Mutations in a nanobody designed against a DUF167 protein

The target is a DUF167 domain-containing protein from an unclassified Minwuia.

Target sequence: MLLHLHVSPGASRSRVEDWRTDPDGTQRLRVRVAAPPEKGKANRAVIRLLADVLNVAPRDIEVVRGEISRAKTVQIAGAEAELRRLLPPQPPSGAQ

Starting nanobody, numbered sequentially along its chain: QVQLVESGGGLVQPGRSLRLSCAASGYDISKDSNAWYRQAPGKQRELVASILPLEMEVYADSVKGRFTISRDNGKNTVYLQMNSLKPEDTAVYYCNVGNEEYWGQGTQVTVSS

Every structure and binding outcome described here is a computational prediction, not a measurement.

The first design carries two binder mutations, V58->M in CDR2 and E100->Y in CDR3. In the starting nanobody, which serves as the reference, V58 rests against target E17, D18 and P88, while E100 only grazes target P89 and Q90. Predicted affinity for the target worsens, and neither mutation is kept. Y100 lies along the target loop from P89 to P92, but M58 no longer reaches D18, and binder L47 and S50 lose their contacts with P89 and P88. The larger side chains may gain new surface at the expense of the existing fit, though their effects cannot be separated.

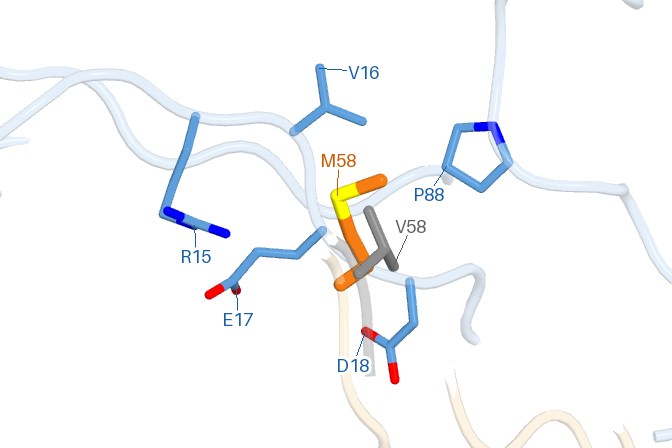
V58->M beside target R15 to D18 and P88, with the old side chain in gray, the new one in orange and target residues in blue. Each close-up shows one of several predicted models, with close polar atoms joined by dashes; a bond that most other predictions lack is treated as absent in the text.

E101, in the binder's CDR3, forms a salt bridge with target R85. When introduced into this binder, E101->R is predicted to impair binding, so the glutamate stays. The new arginine sits close to R85, and the hydrogen bond from binder Y27 to that residue disappears. Turning an attraction into a repulsion between positive charges is the likely cause.

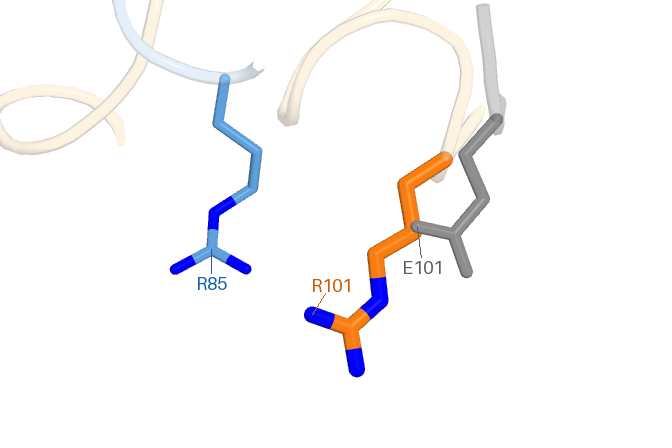
E101->R with target R85.

Nearby in CDR3, binder N99 leans on target R84 and R85. N99->G makes predicted binding essentially no different, and the reference is unchanged. Glycine has no side chain and keeps only a faint contact with R85, which suggests that the asparagine contributes little in this setting.

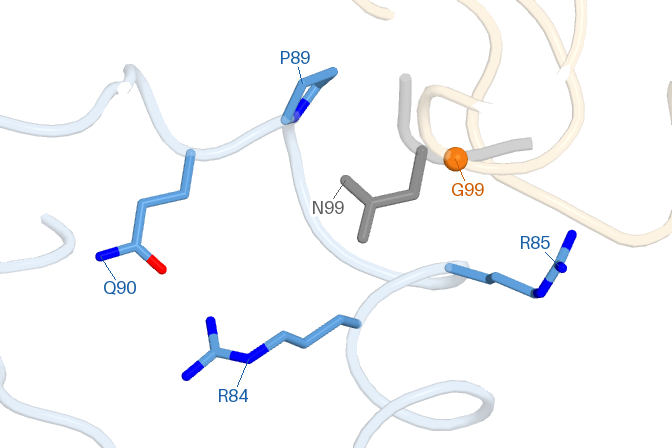
N99->G with target R84, R85, P89 and Q90.

The next design combines D32->V in CDR1 with L54->M in CDR2. Binder D32 lies against target R85 and forms a salt bridge with it, and L54 touches the target helix at D52 and V53. Set against the reference, this variant is a stronger predicted binder, and it becomes the new reference. V32 still lies against R85, although the salt bridge and the Y27 hydrogen bond are gone, and M54 retains the contact with V53. Arginine has a hydrocarbon stem below its charged tip, and valine may suit that stem without the cost of stripping water from a carboxylate. This design alone cannot show which mutation is responsible.

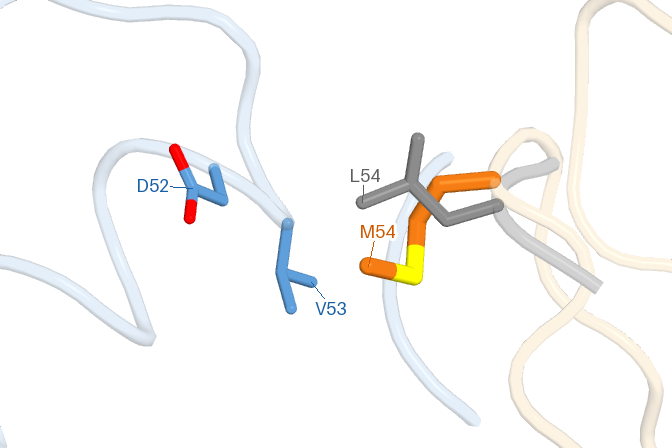
L54->M with target D52 and V53.

Binder S50, a small CDR2 residue, sits against target P88. If S50->R is introduced, the prediction is a large impairment, and the mutation is dropped. The complex can no longer be modelled reliably, so there are no new contacts to interpret. A long, charged side chain probably finds neither room nor a partner against this proline-rich loop.

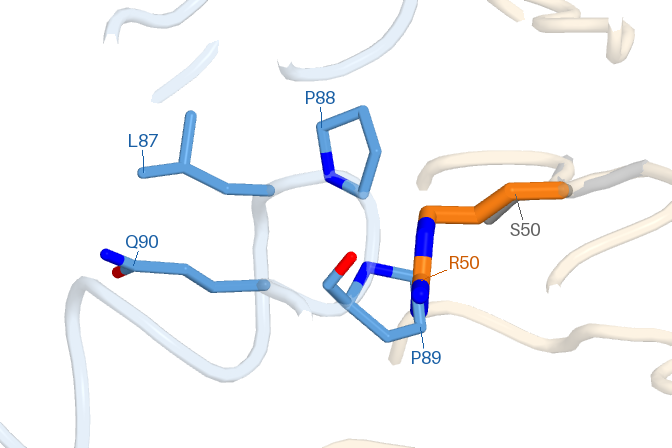
S50->R, overlaid on the earlier pose, with target L87, P88, P89 and Q90.

The following design makes S33->V in CDR1. Binder S33 shares a main-chain hydrogen bond with target R85 and also hydrogen-bonds to the backbone of R85, L86 and L87. The variant looks like a better binder in the prediction and becomes the reference. V33 preserves the main-chain bond and trades the other polar contacts for close contact with R85 and L87. Elsewhere, binder M54 reaches target D52 and D61 pairs with target R20, while the S50 contact with P88 and the K64 salt bridge to target E17 are lost. A compact nonpolar side chain seems to suit this spot better than a hydroxyl, while leaving the backbone pairing intact.

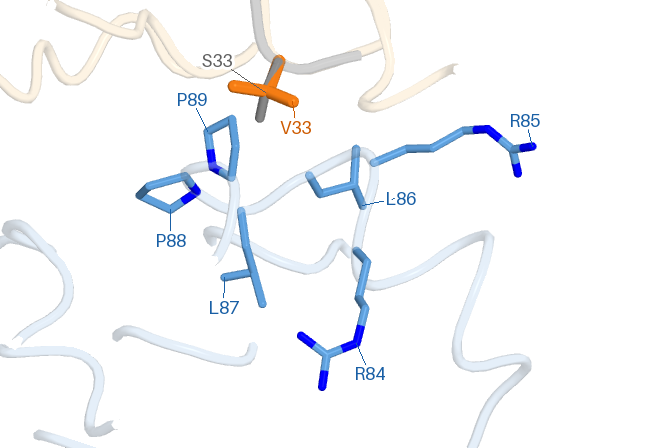
S33->V with the target segment from R84 to P89.

Y59->L changes a CDR2 residue of the binder that only brushes target D18. Predicted affinity is maintained, and the reference keeps its tyrosine. Leucine is just as marginal a neighbor of D18, so the aromatic ring appears to do little at the interface.

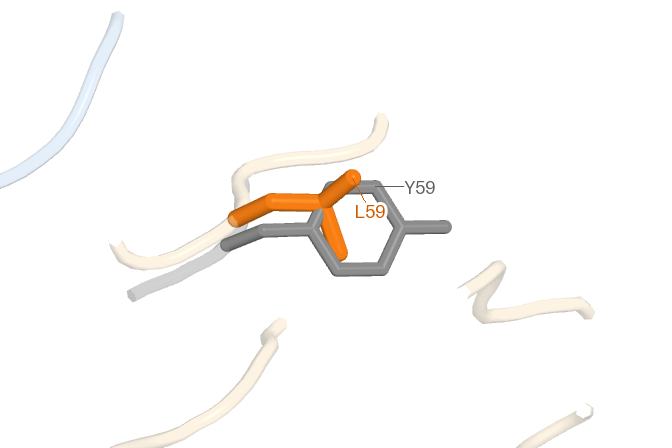
Y59->L, with no target residue near enough to be drawn.

In the current reference, binder E100 forms a salt bridge with target R85. Introducing E100->G is predicted to improve binding, and this design becomes the reference. G100 makes no persistent contact with the target, so the contacts do not explain the gain. Glycine may let CDR3 settle more comfortably, or a second glutamate beside E101 may have offered little to R85.

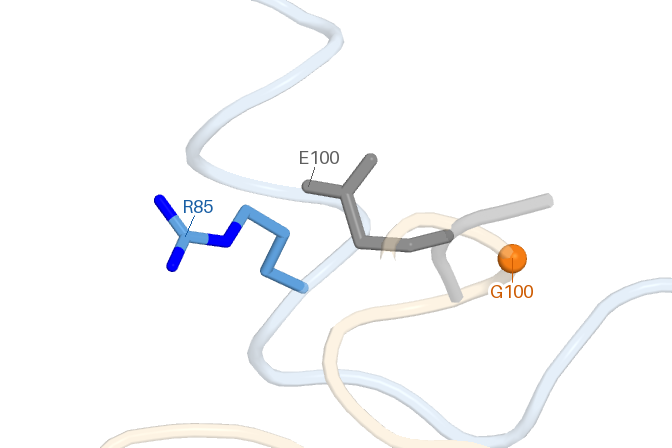
E100->G with target R85.

Two CDR2 mutations come next, M56->Q and V58->T. Binder M56 spans target R15, V16 and V53, and V58 covers E17, D18 and P88. Together the mutations make predicted binding much weaker, and both are discarded. Q56 keeps R15 and hydrogen-bonds to the V16 backbone but leaves V53, while T58 lets go of D18. Binder N99 gains hydrogen bonds to the target backbone, but the salt bridge from E101 to R85 breaks. Both replacements are more polar at a similar size, which suggests that this face of the target favors nonpolar cover, although neither can be blamed individually.

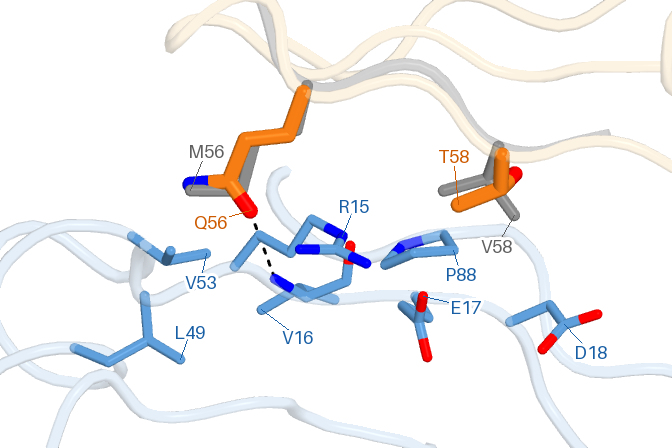
M56->Q and V58->T with target R15 to D18, V53 and P88.

Binder G98, in CDR3, makes only glancing contact with target R85. Compared with the reference, the G98->K variant is a far weaker predicted binder and is not kept. The lysine finds no lasting partner on the target. Binder V32 and V33 both lose their hold on R85, including the main-chain hydrogen bond, and new salt bridges from framework D61 and K64 do not compensate. Added bulk probably displaces R85 from CDR1, and the positive charge may aggravate this.

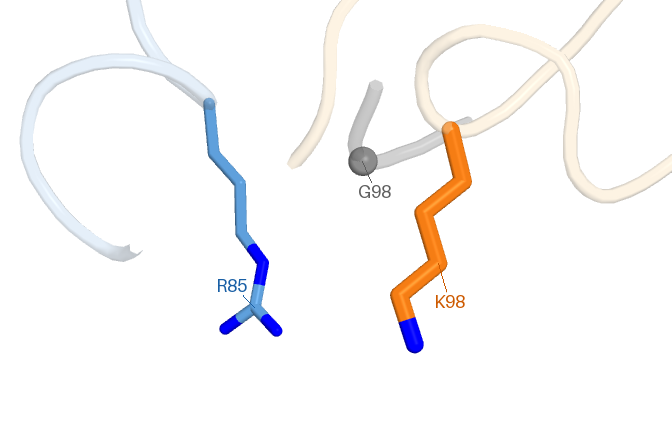
G98->K with target R85.

Another design pairs K31->R in CDR1 with L52->K in CDR2. Binder K31 hardly reaches target L86, whereas L52 nestles among target V16, L87 and P88. With both mutations, the predicted verdict is a large impairment, and the reference stands. No dependable binding arrangement emerges. L52->K is the likelier culprit, since it puts a charge into a nonpolar cluster while K31->R is a conservative change at the edge, but neither is tested alone.

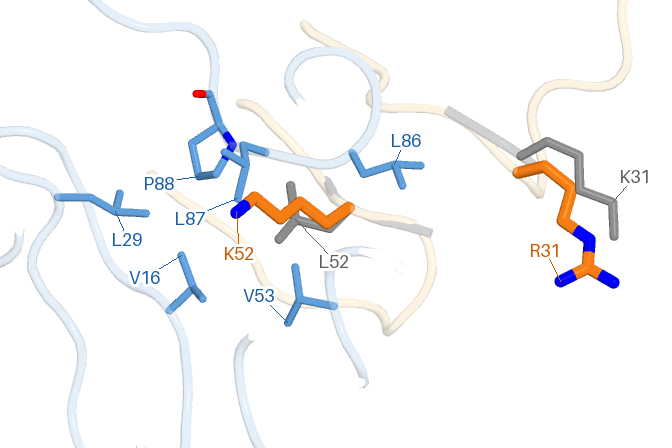
L52->K and K31->R, overlaid on the earlier pose, with target V16, V53, L86, L87 and P88.

G98->D returns to the binder glycine that skirts target R85. The variant looks like a worse binder in the prediction, so the glycine remains. D98 does form a salt bridge with R85, but V32 and V33 lose the same contacts with that arginine as they do with lysine at 98. Since opposite charges cause the same disruption, the underlying problem is probably the presence of a side chain. The favorable charge may explain why the penalty is smaller here.

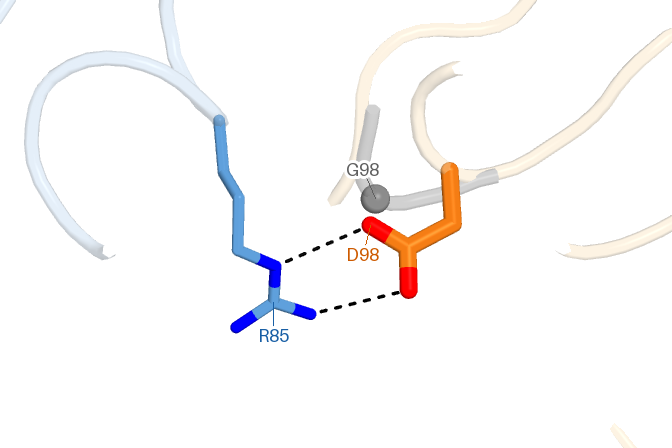
G98->D with target R85.

V33->Y and M54->G are introduced together. Binder V33 holds the main-chain bond to target R85 and fits against R85, L87 and P89, while M54 covers target D52 and V53. Predicted affinity worsens sharply, and neither mutation is carried forward. The modelled binder has no well-defined place on the target. Tyrosine may be too large for the space that valine fills, and glycine gives up the side-chain contact with the helix; either or both could account for the result.

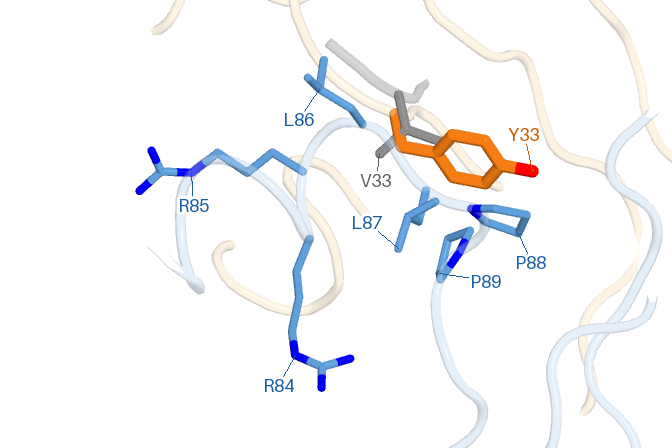
V33->Y with the target segment from R84 to P89.

Y59->R again alters the binder tyrosine at the fringe of target D18. In this binder, the mutation is predicted to impair binding and is set aside. R59 stays peripheral and forms no salt bridge with D18, so the contacts offer no explanation. Because leucine is tolerated here, the added positive charge is a possible cause, given the nearby target arginines R15, R20 and R30.

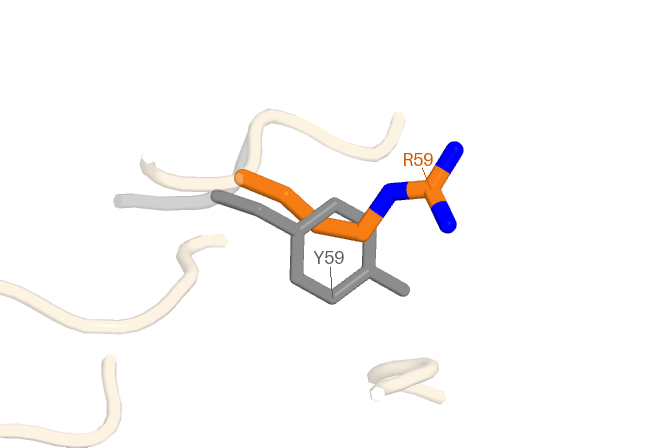
Y59->R, with no target residue near enough to be drawn.

M54->L restores the original residue where binder M54 meets target D52 and V53. It leaves predicted binding about the same, and the reference retains methionine. Leucine touches the same residues, and binder N99 picks up a hydrogen bond to the backbone of target R84. Either nonpolar side chain seems to serve, which points to D32->V as the source of the earlier joint gain, although the rest of the binder has changed since then.

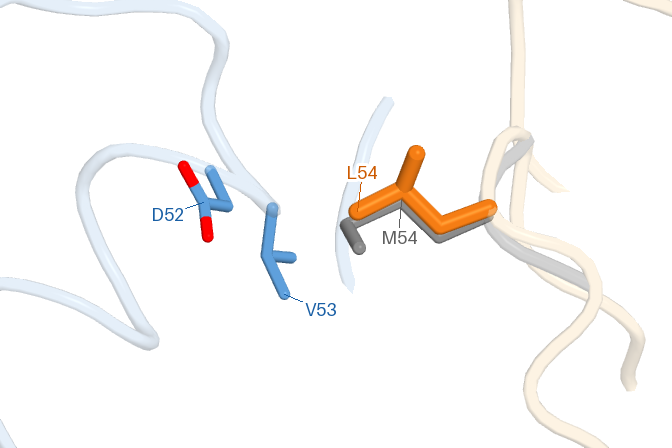
M54->L with target D52 and V53.

Binder V32 lies against target R85. Set against the reference, the V32->Q variant is a much weaker predicted binder, and valine is retained. Q32 still touches R85, and framework D61 and K64 gain salt bridges with target R30 and E17, so the contacts alone do not account for the drop. Taken with the original aspartate, the result suggests that this position prefers a compact nonpolar side chain to a polar one.

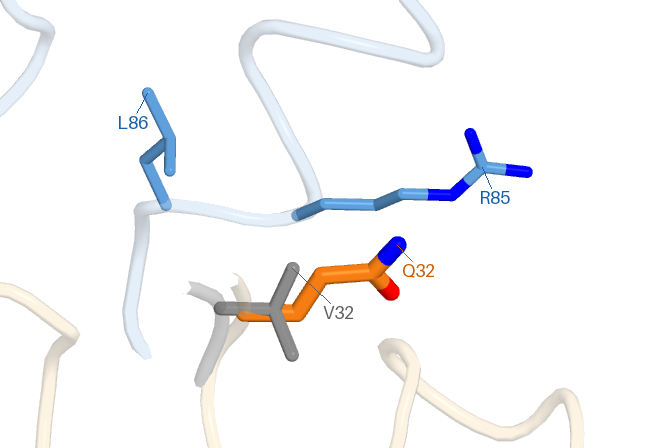
V32->Q with target R85 and L86.

N99->G is now applied to the current reference, in which binder N99 rests on target R84 and its neighbor is G100. This time the prediction is an impairment, and the asparagine stays. G99 has no stable target contact, binder M54 and M56 slip from target D52 and V53 respectively, and D61 switches from target R20 to R30. The same mutation was neutral in the starting nanobody. It now creates a run of glycines from 98 to 100, which may leave CDR3 too flexible.

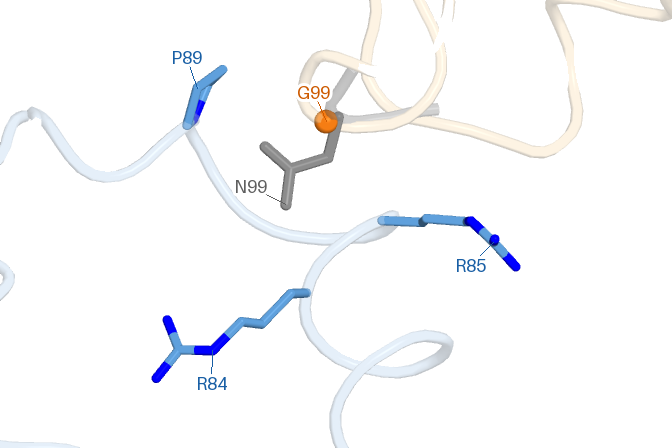
N99->G with target R84, R85 and P89.

The best design overall carries D32->V, S33->V, L54->M and E100->G. It is predicted to bind far better than the starting nanobody, and its interface is modelled with confidence.

Final sequence: QVQLVESGGGLVQPGRSLRLSCAASGYDISKVVNAWYRQAPGKQRELVASILPMEMEVYADSVKGRFTISRDNGKNTVYLQMNSLKPEDTAVYYCNVGNGEYWGQGTQVTVSS

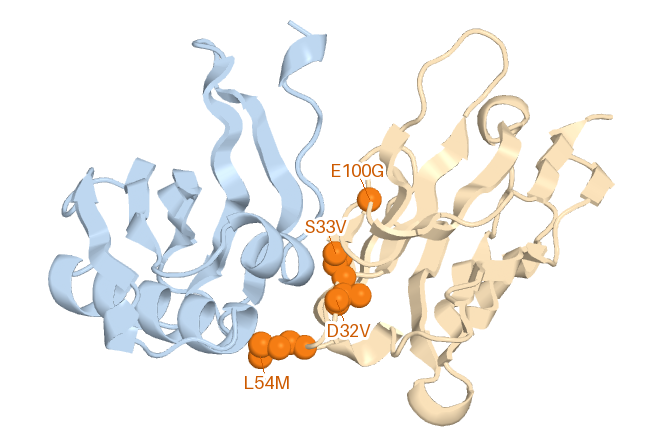
The whole final complex, with the target in pale blue, the binder in pale orange and the side chains that differ from the start as orange spheres.

The predictions favor a binder that surrounds target R85. Compact nonpolar residues at binder positions 32 and 33 lie against it, with valine preferred at both and the backbone of 33 hydrogen-bonded to it. Y27 adds a hydrogen bond and E101 supplies the complementary charge. CDR3 does best with glycine at 98 and 100, and in that context with asparagine at 99 against target R84.

The rest of the favored interface is largely nonpolar. Binder L47 and P53 meet target P89 and L86, L52 sits among target V16, L87 and P88, and methionine or leucine at 54 covers target D52 and V53. M56 and V58 lie along the target strand from R15 to D18, though the evidence for them and for L52 comes from paired mutations.

The predictions disfavor arginine at binder positions 50, 59 and 101, glutamine at 32 and a charged side chain of either sign at 98. Less certainly, they argue against a bulky ring at 33, glycine at 54 and polar or charged residues at 52, 56 and 58. On this target, an extra salt bridge or hydrogen bond is not expected to make up for disturbing the fit around R85 and the neighboring nonpolar surface.